# A helical minibinder against the methyltransferase RsmD

The target is RsmD from Bacillaceae, an enzyme that methylates guanine 966 of 16S ribosomal RNA.

Target sequence: MRIIAGDFKGNRIQPVPNQLTRPTGDKVKESLFQMIGPFFDGGICLDLFAGSGALAIEAISRGMNKAILVDKQPKAISIIHQNVNHLHIQDRVEIYRNDAIRALKAIQKRAIQFDTIFLDPPYHKVSYDKLLYGITSADIVKENGLIICEHDPNTRIEYKDEGYHIWKHEVYSNTTAITILKKGVKDDD

Starting design, a 64-residue minibinder: MTEEEREALEAQFDALEEKYKDDDDLAYFMMSGALSRIAFEAKNLDEFLEGAQELMEEYIEALR

This is the structural model for those sequences.
């Protein structure tokens, strides 16, 4: 797995060994960052199911200032530390071994607001309804900020906060789709 | 670090999680971040335990 663009273009990212979940493919990652970037002028992102850290590291490579990476699995945390150390970006990344919902409660208390939140939960462990309610109610997304949901195409992304709308939806395969929620009113309104 | 030492380290980490699971969410979150870095940097189990002990002393003091 490689960094596609930006300051670390071409560097390898170590994957999490013995993964039960699919890693985000290079074509999906490229399409995503073309939609949300392709480059950033600063900002902070959150990944609540960070895995190897690939999405947040790509965002940093493309110009984001900082990332907070959360994963519950010890092997994922070890791999994130290895990747961040290899790229010398320890001062731009916070790494936490924690449950995603508990992490959201802690983050709410820190009063951090994110430009982008990445969500790729393992299926059947945490529902999108619960995750999205936790994020939107915690007021941790900047105006015009994005929540990026990577999911099975057959999973419906439902949310109840009128302050958000579906900005983009792309299907990449029979197993992979991305739905992007944006905080704020639709441009056509 | 040997596989046995890694397993013992992870068991100690899990025990700390269980012991402090009901603590304030922010305090626990910050502690778990520091602990994961100590676990990554440790060359062996003894080095982890020494770092974790120091961290836990600070954590317990902060909760008073």
């Amino acid at each position: 797995m490689r960094i596609i663009a930006g300051d670390f273009k071409g560097n390898r990212i170590q994957p999490v060994p013995n993964q039960l979940t699919r890693p985000t493919g290079d074509k999906v990652k490229e399409s995503l960052f073309q939609m949300i970037g392709p480059f950033f002028d600063g900002g902070i992102c959150l990944d609540l199911f960070a895995g190897s850290g690939a999405l947040a590291i790509e965002a940093i490579s493309r110009g984001m200032n900082k990332a907070i990476l959360v994963d519950k699995q010890p092997k994922a945390i070890s791999i994130i530390h290895q990747n961040v150390n290899h790229l010398h970006i320890q001062d731009r990344v916070e790494i936490y071994r924690n449950d995603a919902i508990r992490a959201l409660k802690a983050i709410q208390k820190r009063a951090i607001q994110f430009d982008t939140i990445f969500l790729d939960p393992p299926y059947h462990k945490v529902s999108y309804d619960k995750l999205l309610y936790g994020i939107t109610s915690a007021d941790i997304v900047k105006e015009n900020g994005l929540i990026i949901c990577e999911h099975d195409p057959n999973t419906r992304i439902e949310y109840k906060d009128e302050g958000y709308h579906i900005w983009k939806h792309e299907v990449y395969s029979n197993t992979t789709a991305i739905t992007i929620l944006k905080k704020g009113v639709k441009d056509d309104d | 670090m040997t596989e046995e030492e890694r397993e013992a380290l992870e068991a100690q980490f899990d025990a700390l999680e269980e012991k402090y699971k009901d603590d304030d969410d922010l305090a626990y979150f910050m502690m778990s971040g520091a602990l994961s870095r100590i676990a990554f940097e440790a060359k062996n189990l003894d080095e982890f335990l020494e770092g974790a002990q120091e961290l836990m002393e600070e954590y317990i003091e902060a909760l008073r």

The site centres on a target strand carrying Tyr96 and Arg97, followed by Asn98 in a loop. One flanking helix presents His81, Gln82 and Asn85, while the other presents Arg102, Lys105, Lys109 and Arg110 around Ala103 and Ala106. All structures and binding effects described here are predicted by computation, not measured. Each design is compared with the template, the best sequence up to that point.

## The second helix

The first design changes binder aspartate 25 to glutamate, tyrosine 28 to lysine and arginine 37 to lysine. Asp25 forms a salt bridge with target Arg102 and lies against Lys105, Tyr28 rests on Arg102, and Arg37 grazes target His81. The design scores far below the template, with no reliable placement on the target. A lysine beside Arg102 may be repelled, but the edits cannot be judged separately.

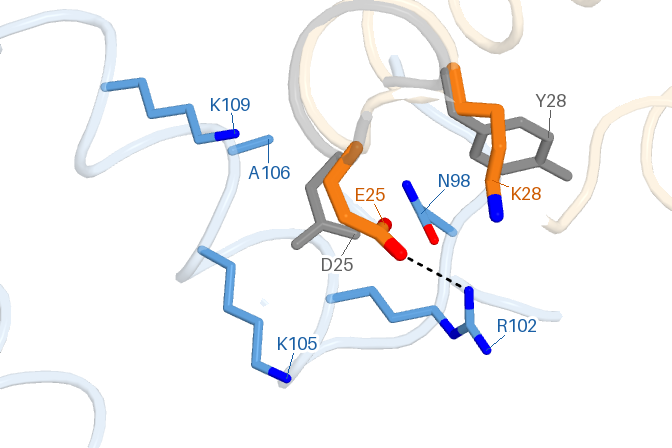
Aspartate 25 to glutamate and tyrosine 28 to lysine near target Arg102 and Lys105, with old side chains gray, new ones orange and target residues blue. Only one of the repeated predictions is pictured each time, with dashes for its possible hydrogen bonds; a bond that most other predictions lack is treated as absent in the text.

Next comes binder phenylalanine 29 to asparagine. The ring nestles among target Val70, Tyr96, Asn98, Ala103, Ala106 and Ile107. The edit is predicted to weaken binding greatly, and the binder's position becomes uncertain. A small amide probably gives up nonpolar packing that nothing in this template makes up for.

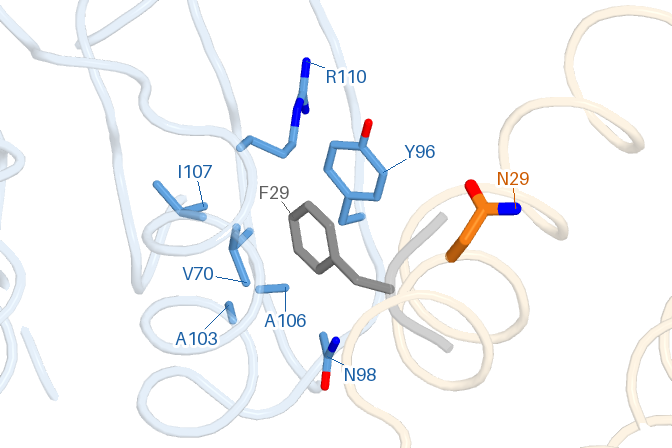
Phenylalanine 29 to asparagine, laid onto the template's pose, near target Tyr96, Asn98 and Ala106.

## The first helix and position 29

Binder glutamate 10, which brushes target Pro74, is changed to arginine. The result falls far below the template and yields no trustworthy complex. So light a contact does not explain this, although the reversed charge may suit a basic site poorly.

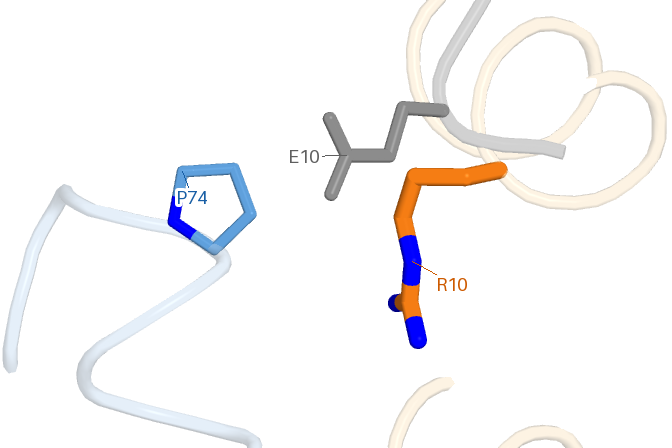
Glutamate 10 to arginine beside target Pro74.

Another design changes binder tyrosine 20, in marginal contact with target Arg102, to histidine. It scores about level with the template and is not kept. His20 makes a backbone-mediated hydrogen bond to Arg102, and binder Asp25 gains contact with target Ala106, without evident benefit.

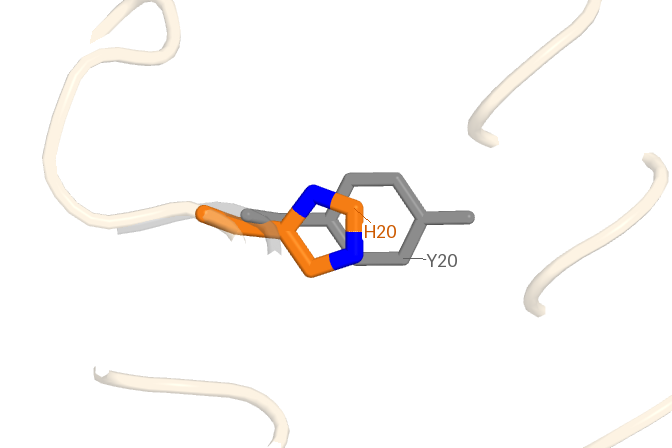
Tyrosine 20 to histidine, with no target residue near enough to draw.

Binder phenylalanine 29 to glutamine replaces the ring between target Tyr96 and Ala106 with a longer amide. Predicted binding weakens sharply, and no dependable pose emerges. The extra reach apparently cannot substitute for the ring's packing.

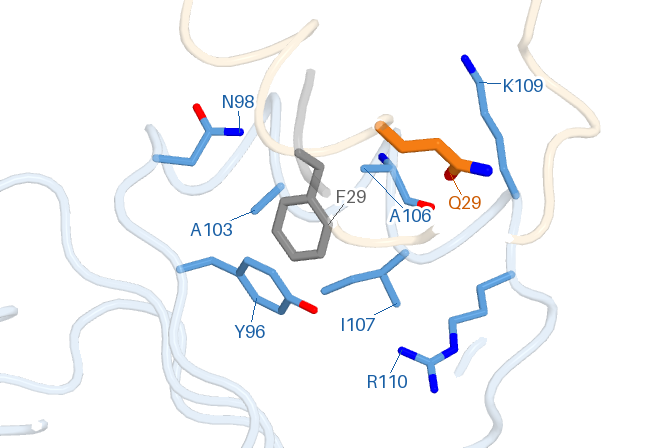
Glutamine replacing phenylalanine 29 near target Tyr96, Asn98 and Ala106.

Binder leucine 16, which has no lasting contact with the target, is changed to isoleucine. This design scores above the template and replaces it. Ile16 also stays clear of the target, so contacts do not explain the gain, which may come from packing within the binder.

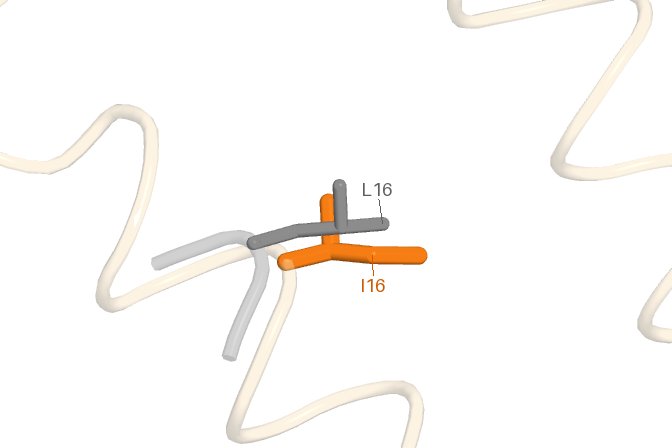
Leucine 16 to isoleucine, with no target residue close enough to show.

Binder phenylalanine 29 to isoleucine puts a branched aliphatic group in place of the ring that touches target Tyr96, Ala106 and Ile107. The design scores far below the template. Ile29 makes no persistent contact with the target, suggesting that hydrophobicity is not enough and shape matters.

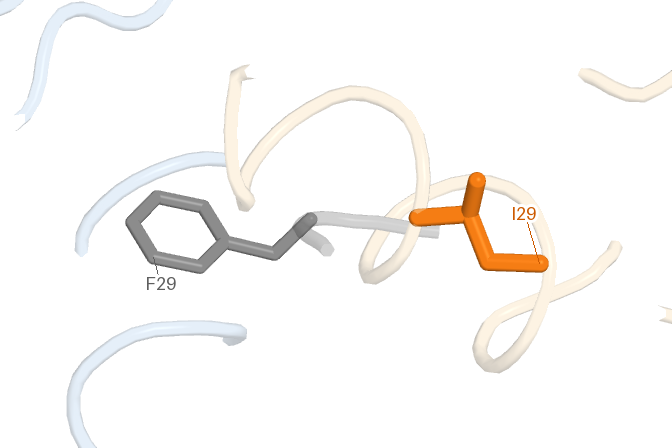
Phenylalanine 29 to isoleucine, with the old binder laid onto the new pose and no target residue within drawing range.

Binder tyrosine 20 to histidine returns, now alongside Ile16, with the tyrosine still just reaching target Arg102. This time it is predicted to strengthen binding, and His20 joins the template. The histidine touches Arg102 just as lightly, so contacts offer no explanation. The edit's value seems to depend on the surrounding sequence.

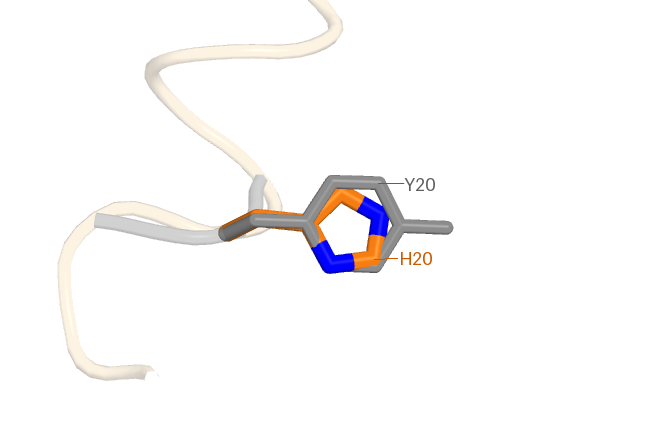
Tyrosine 20 to histidine in the Ile16 template, with no target residue near enough to draw.

## Around the target's strand

The following design combines binder glutamate 17 to glutamine, phenylalanine 29 to asparagine and leucine 49 to glutamine. Glu17 forms a salt bridge with target Arg97, Phe29 occupies the patch by target Tyr96 and Ala106, and Leu49, in the third helix, has no regular target contact. The combination scores above the template, and all three edits are carried forward.

Gln17 hydrogen-bonds to the backbone of Arg97. Asn29 still lies against Tyr96 and Ala106 and adds a hydrogen bond to target Asn98, while Gln49 stays off the interface. Binder Glu10 loses contact with target Pro74, as does binder Asp25 with Ala106. The new hydrogen bonds may offset the lost ring, but no single edit can be credited. Since Asn29 scores poorly in the starting sequence, it probably needs its companion edits, the earlier Ile16 and His20, or some combination.

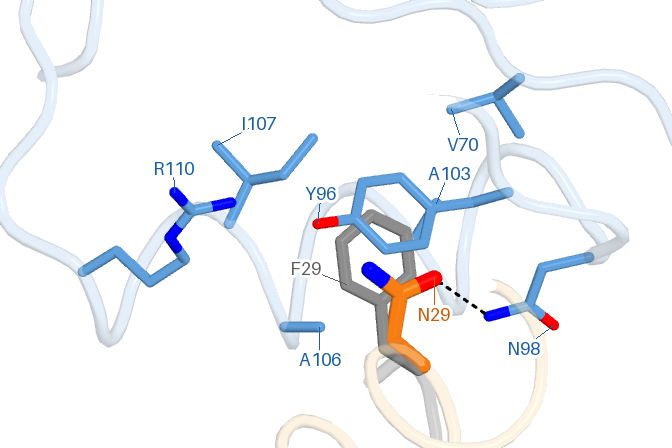
Phenylalanine 29 to asparagine among target Tyr96, Asn98, Ala103 and Ala106.

## The edges of the interface

Binder aspartate 24, a loop residue salt-bridged to target Lys109, is changed to glutamine. The edit is predicted to weaken binding severely, leaving no credible docking. A neutral amide cannot form that ion pair, which likely helps hold the loop against the target's basic helix.

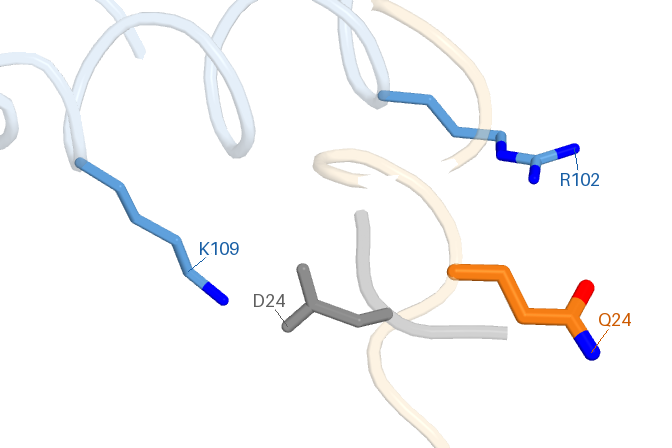
Aspartate 24 to glutamine near target Arg102 and Lys109.

Across the site, binder arginine 37 to tyrosine alters a residue that only skims target His81. This design lands far below the template, with its pose unresolved. The faint original contact does not account for that, though a rigid ring may fit less easily than a flexible chain.

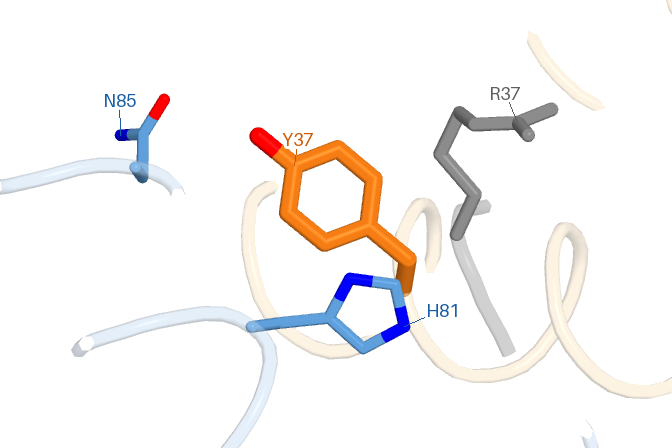
Arginine 37 to tyrosine beside target His81 and Asn85.

## The backbone of target Arg97

Binder glutamine 17 to tyrosine replaces the amide that hydrogen-bonds to the backbone of target Arg97. Predicted binding drops steeply, and no convincing complex forms. Glutamate and glutamine both engage Arg97 from here, so a bulky ring may be unable to present a polar group at the same spot.

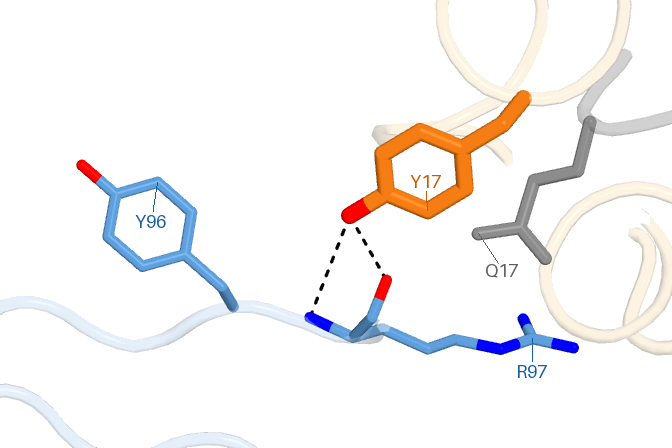
Glutamine 17 to tyrosine near target Tyr96 and Arg97.

A further design changes binder aspartate 23 to serine, tyrosine 28 to phenylalanine and serine 32 to aspartate. Asp23 has a backbone-mediated hydrogen bond with target Arg102, Tyr28 leans on target Asn98 and Arg102, and Ser32 hydrogen-bonds to the Arg97 backbone. It scores far below the template and has no well-defined pose. Losing an acid and a hydroxyl near Arg102 could matter, as could crowding at position 32, but the causes are not separable.

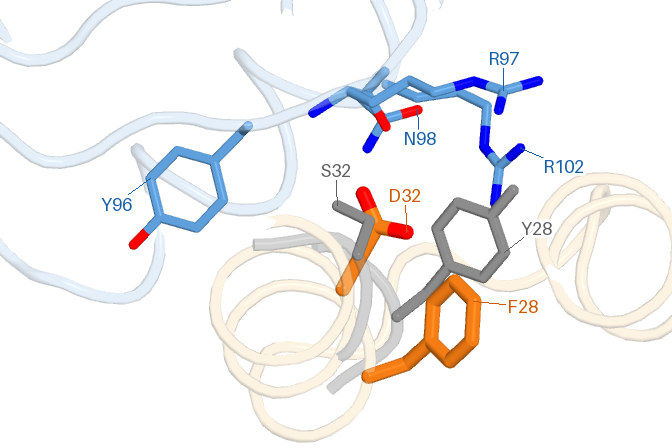
Serine 32 to aspartate and tyrosine 28 to phenylalanine near target Arg97, Asn98 and Arg102.

Binder serine 32 to isoleucine changes that partner of the target's Arg97 backbone on its own. The edit is predicted to weaken binding greatly, and the placement is unreliable. Isoleucine has no side-chain hydrogen-bonding group and is probably too bulky so close to the strand.

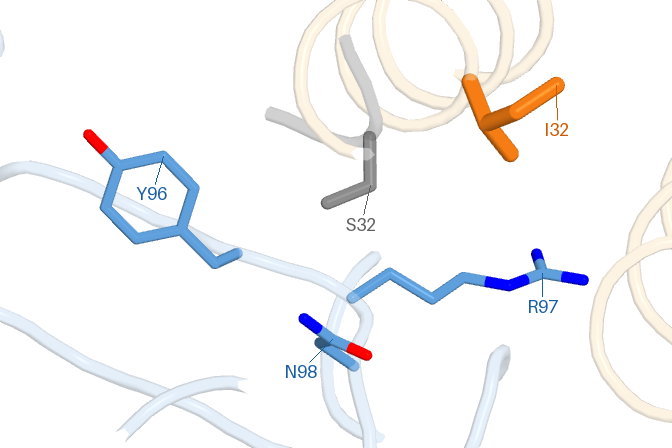
Serine 32 to isoleucine, laid onto the template's pose, beside target Tyr96, Arg97 and Asn98.

Another combination changes binder phenylalanine 13 to tyrosine, leucine 26 to phenylalanine and serine 32 to aspartate. Phe13 rests on target Arg97, Ser32 bonds to its backbone, and Leu26 spans target Ala106, Lys109 and Arg110. The design scores far below the template. Tyr13 and Asp32 preserve their predecessors' contacts, whereas Phe26 keeps only Arg110. Poorer packing at position 26 is a plausible cause, as is a charge pressed against the strand at 32, but neither is isolated.

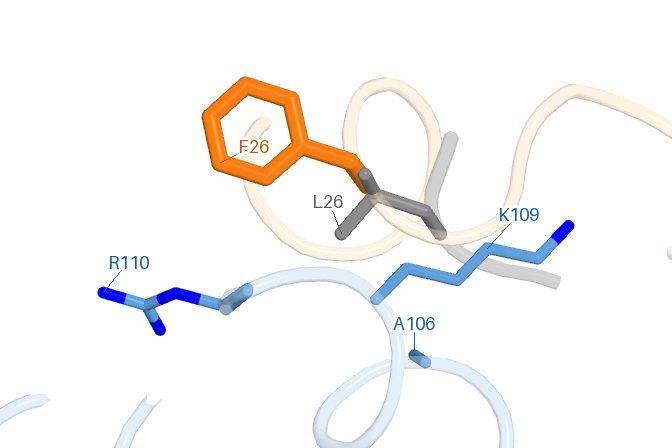
Leucine 26 to phenylalanine near target Ala106, Lys109 and Arg110.

## The interface as a whole

The best design carries Ile16, Gln17, His20, Asn29 and Gln49. It scores far above the starting design, and its interface is predicted with confidence.

Final sequence: MTEEEREALEAQFDAIQEKHKDDDDLAYNMMSGALSRIAFEAKNLDEFQEGAQELMEEYIEALR

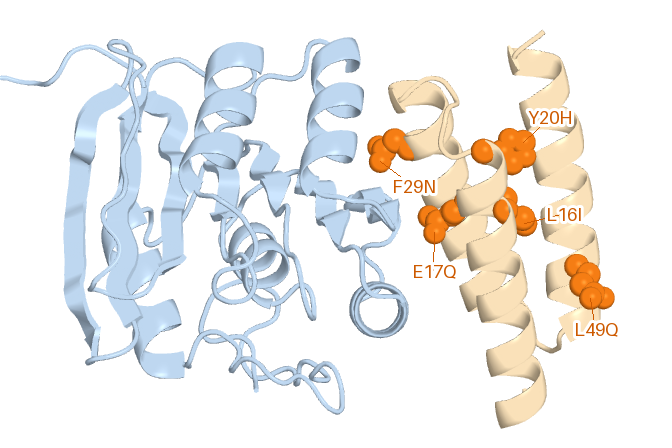
The final complex, with the target pale blue, the binder pale orange and side chains that differ from the start as orange spheres.

The predictions favor acidic binder residues facing the target's basic ones: Glu10 and Asp14 at Arg97, Asp25 at Arg102, and Asp24 at Lys109. Along the strand, they favor modestly sized polar side chains, with binder Gln17 and Ser32 bonding to the Arg97 backbone. Binder position 29 suits phenylalanine or, in the final sequence's setting, an asparagine that reaches target Asn98.

Packing comes from binder Phe13 on Arg97, Leu26 on the basic helix, Tyr28 on Asn98 and Arg102, and Met30 on Tyr96. Binder Ser36 and Phe40 engage the His81 helix. None of these is varied alone, so their individual importance is untested.

The predictions argue against reversing the charge at binder position 10, neutralizing 24, placing tyrosine at 17 or 37, isoleucine at 32, and glutamine or isoleucine at 29.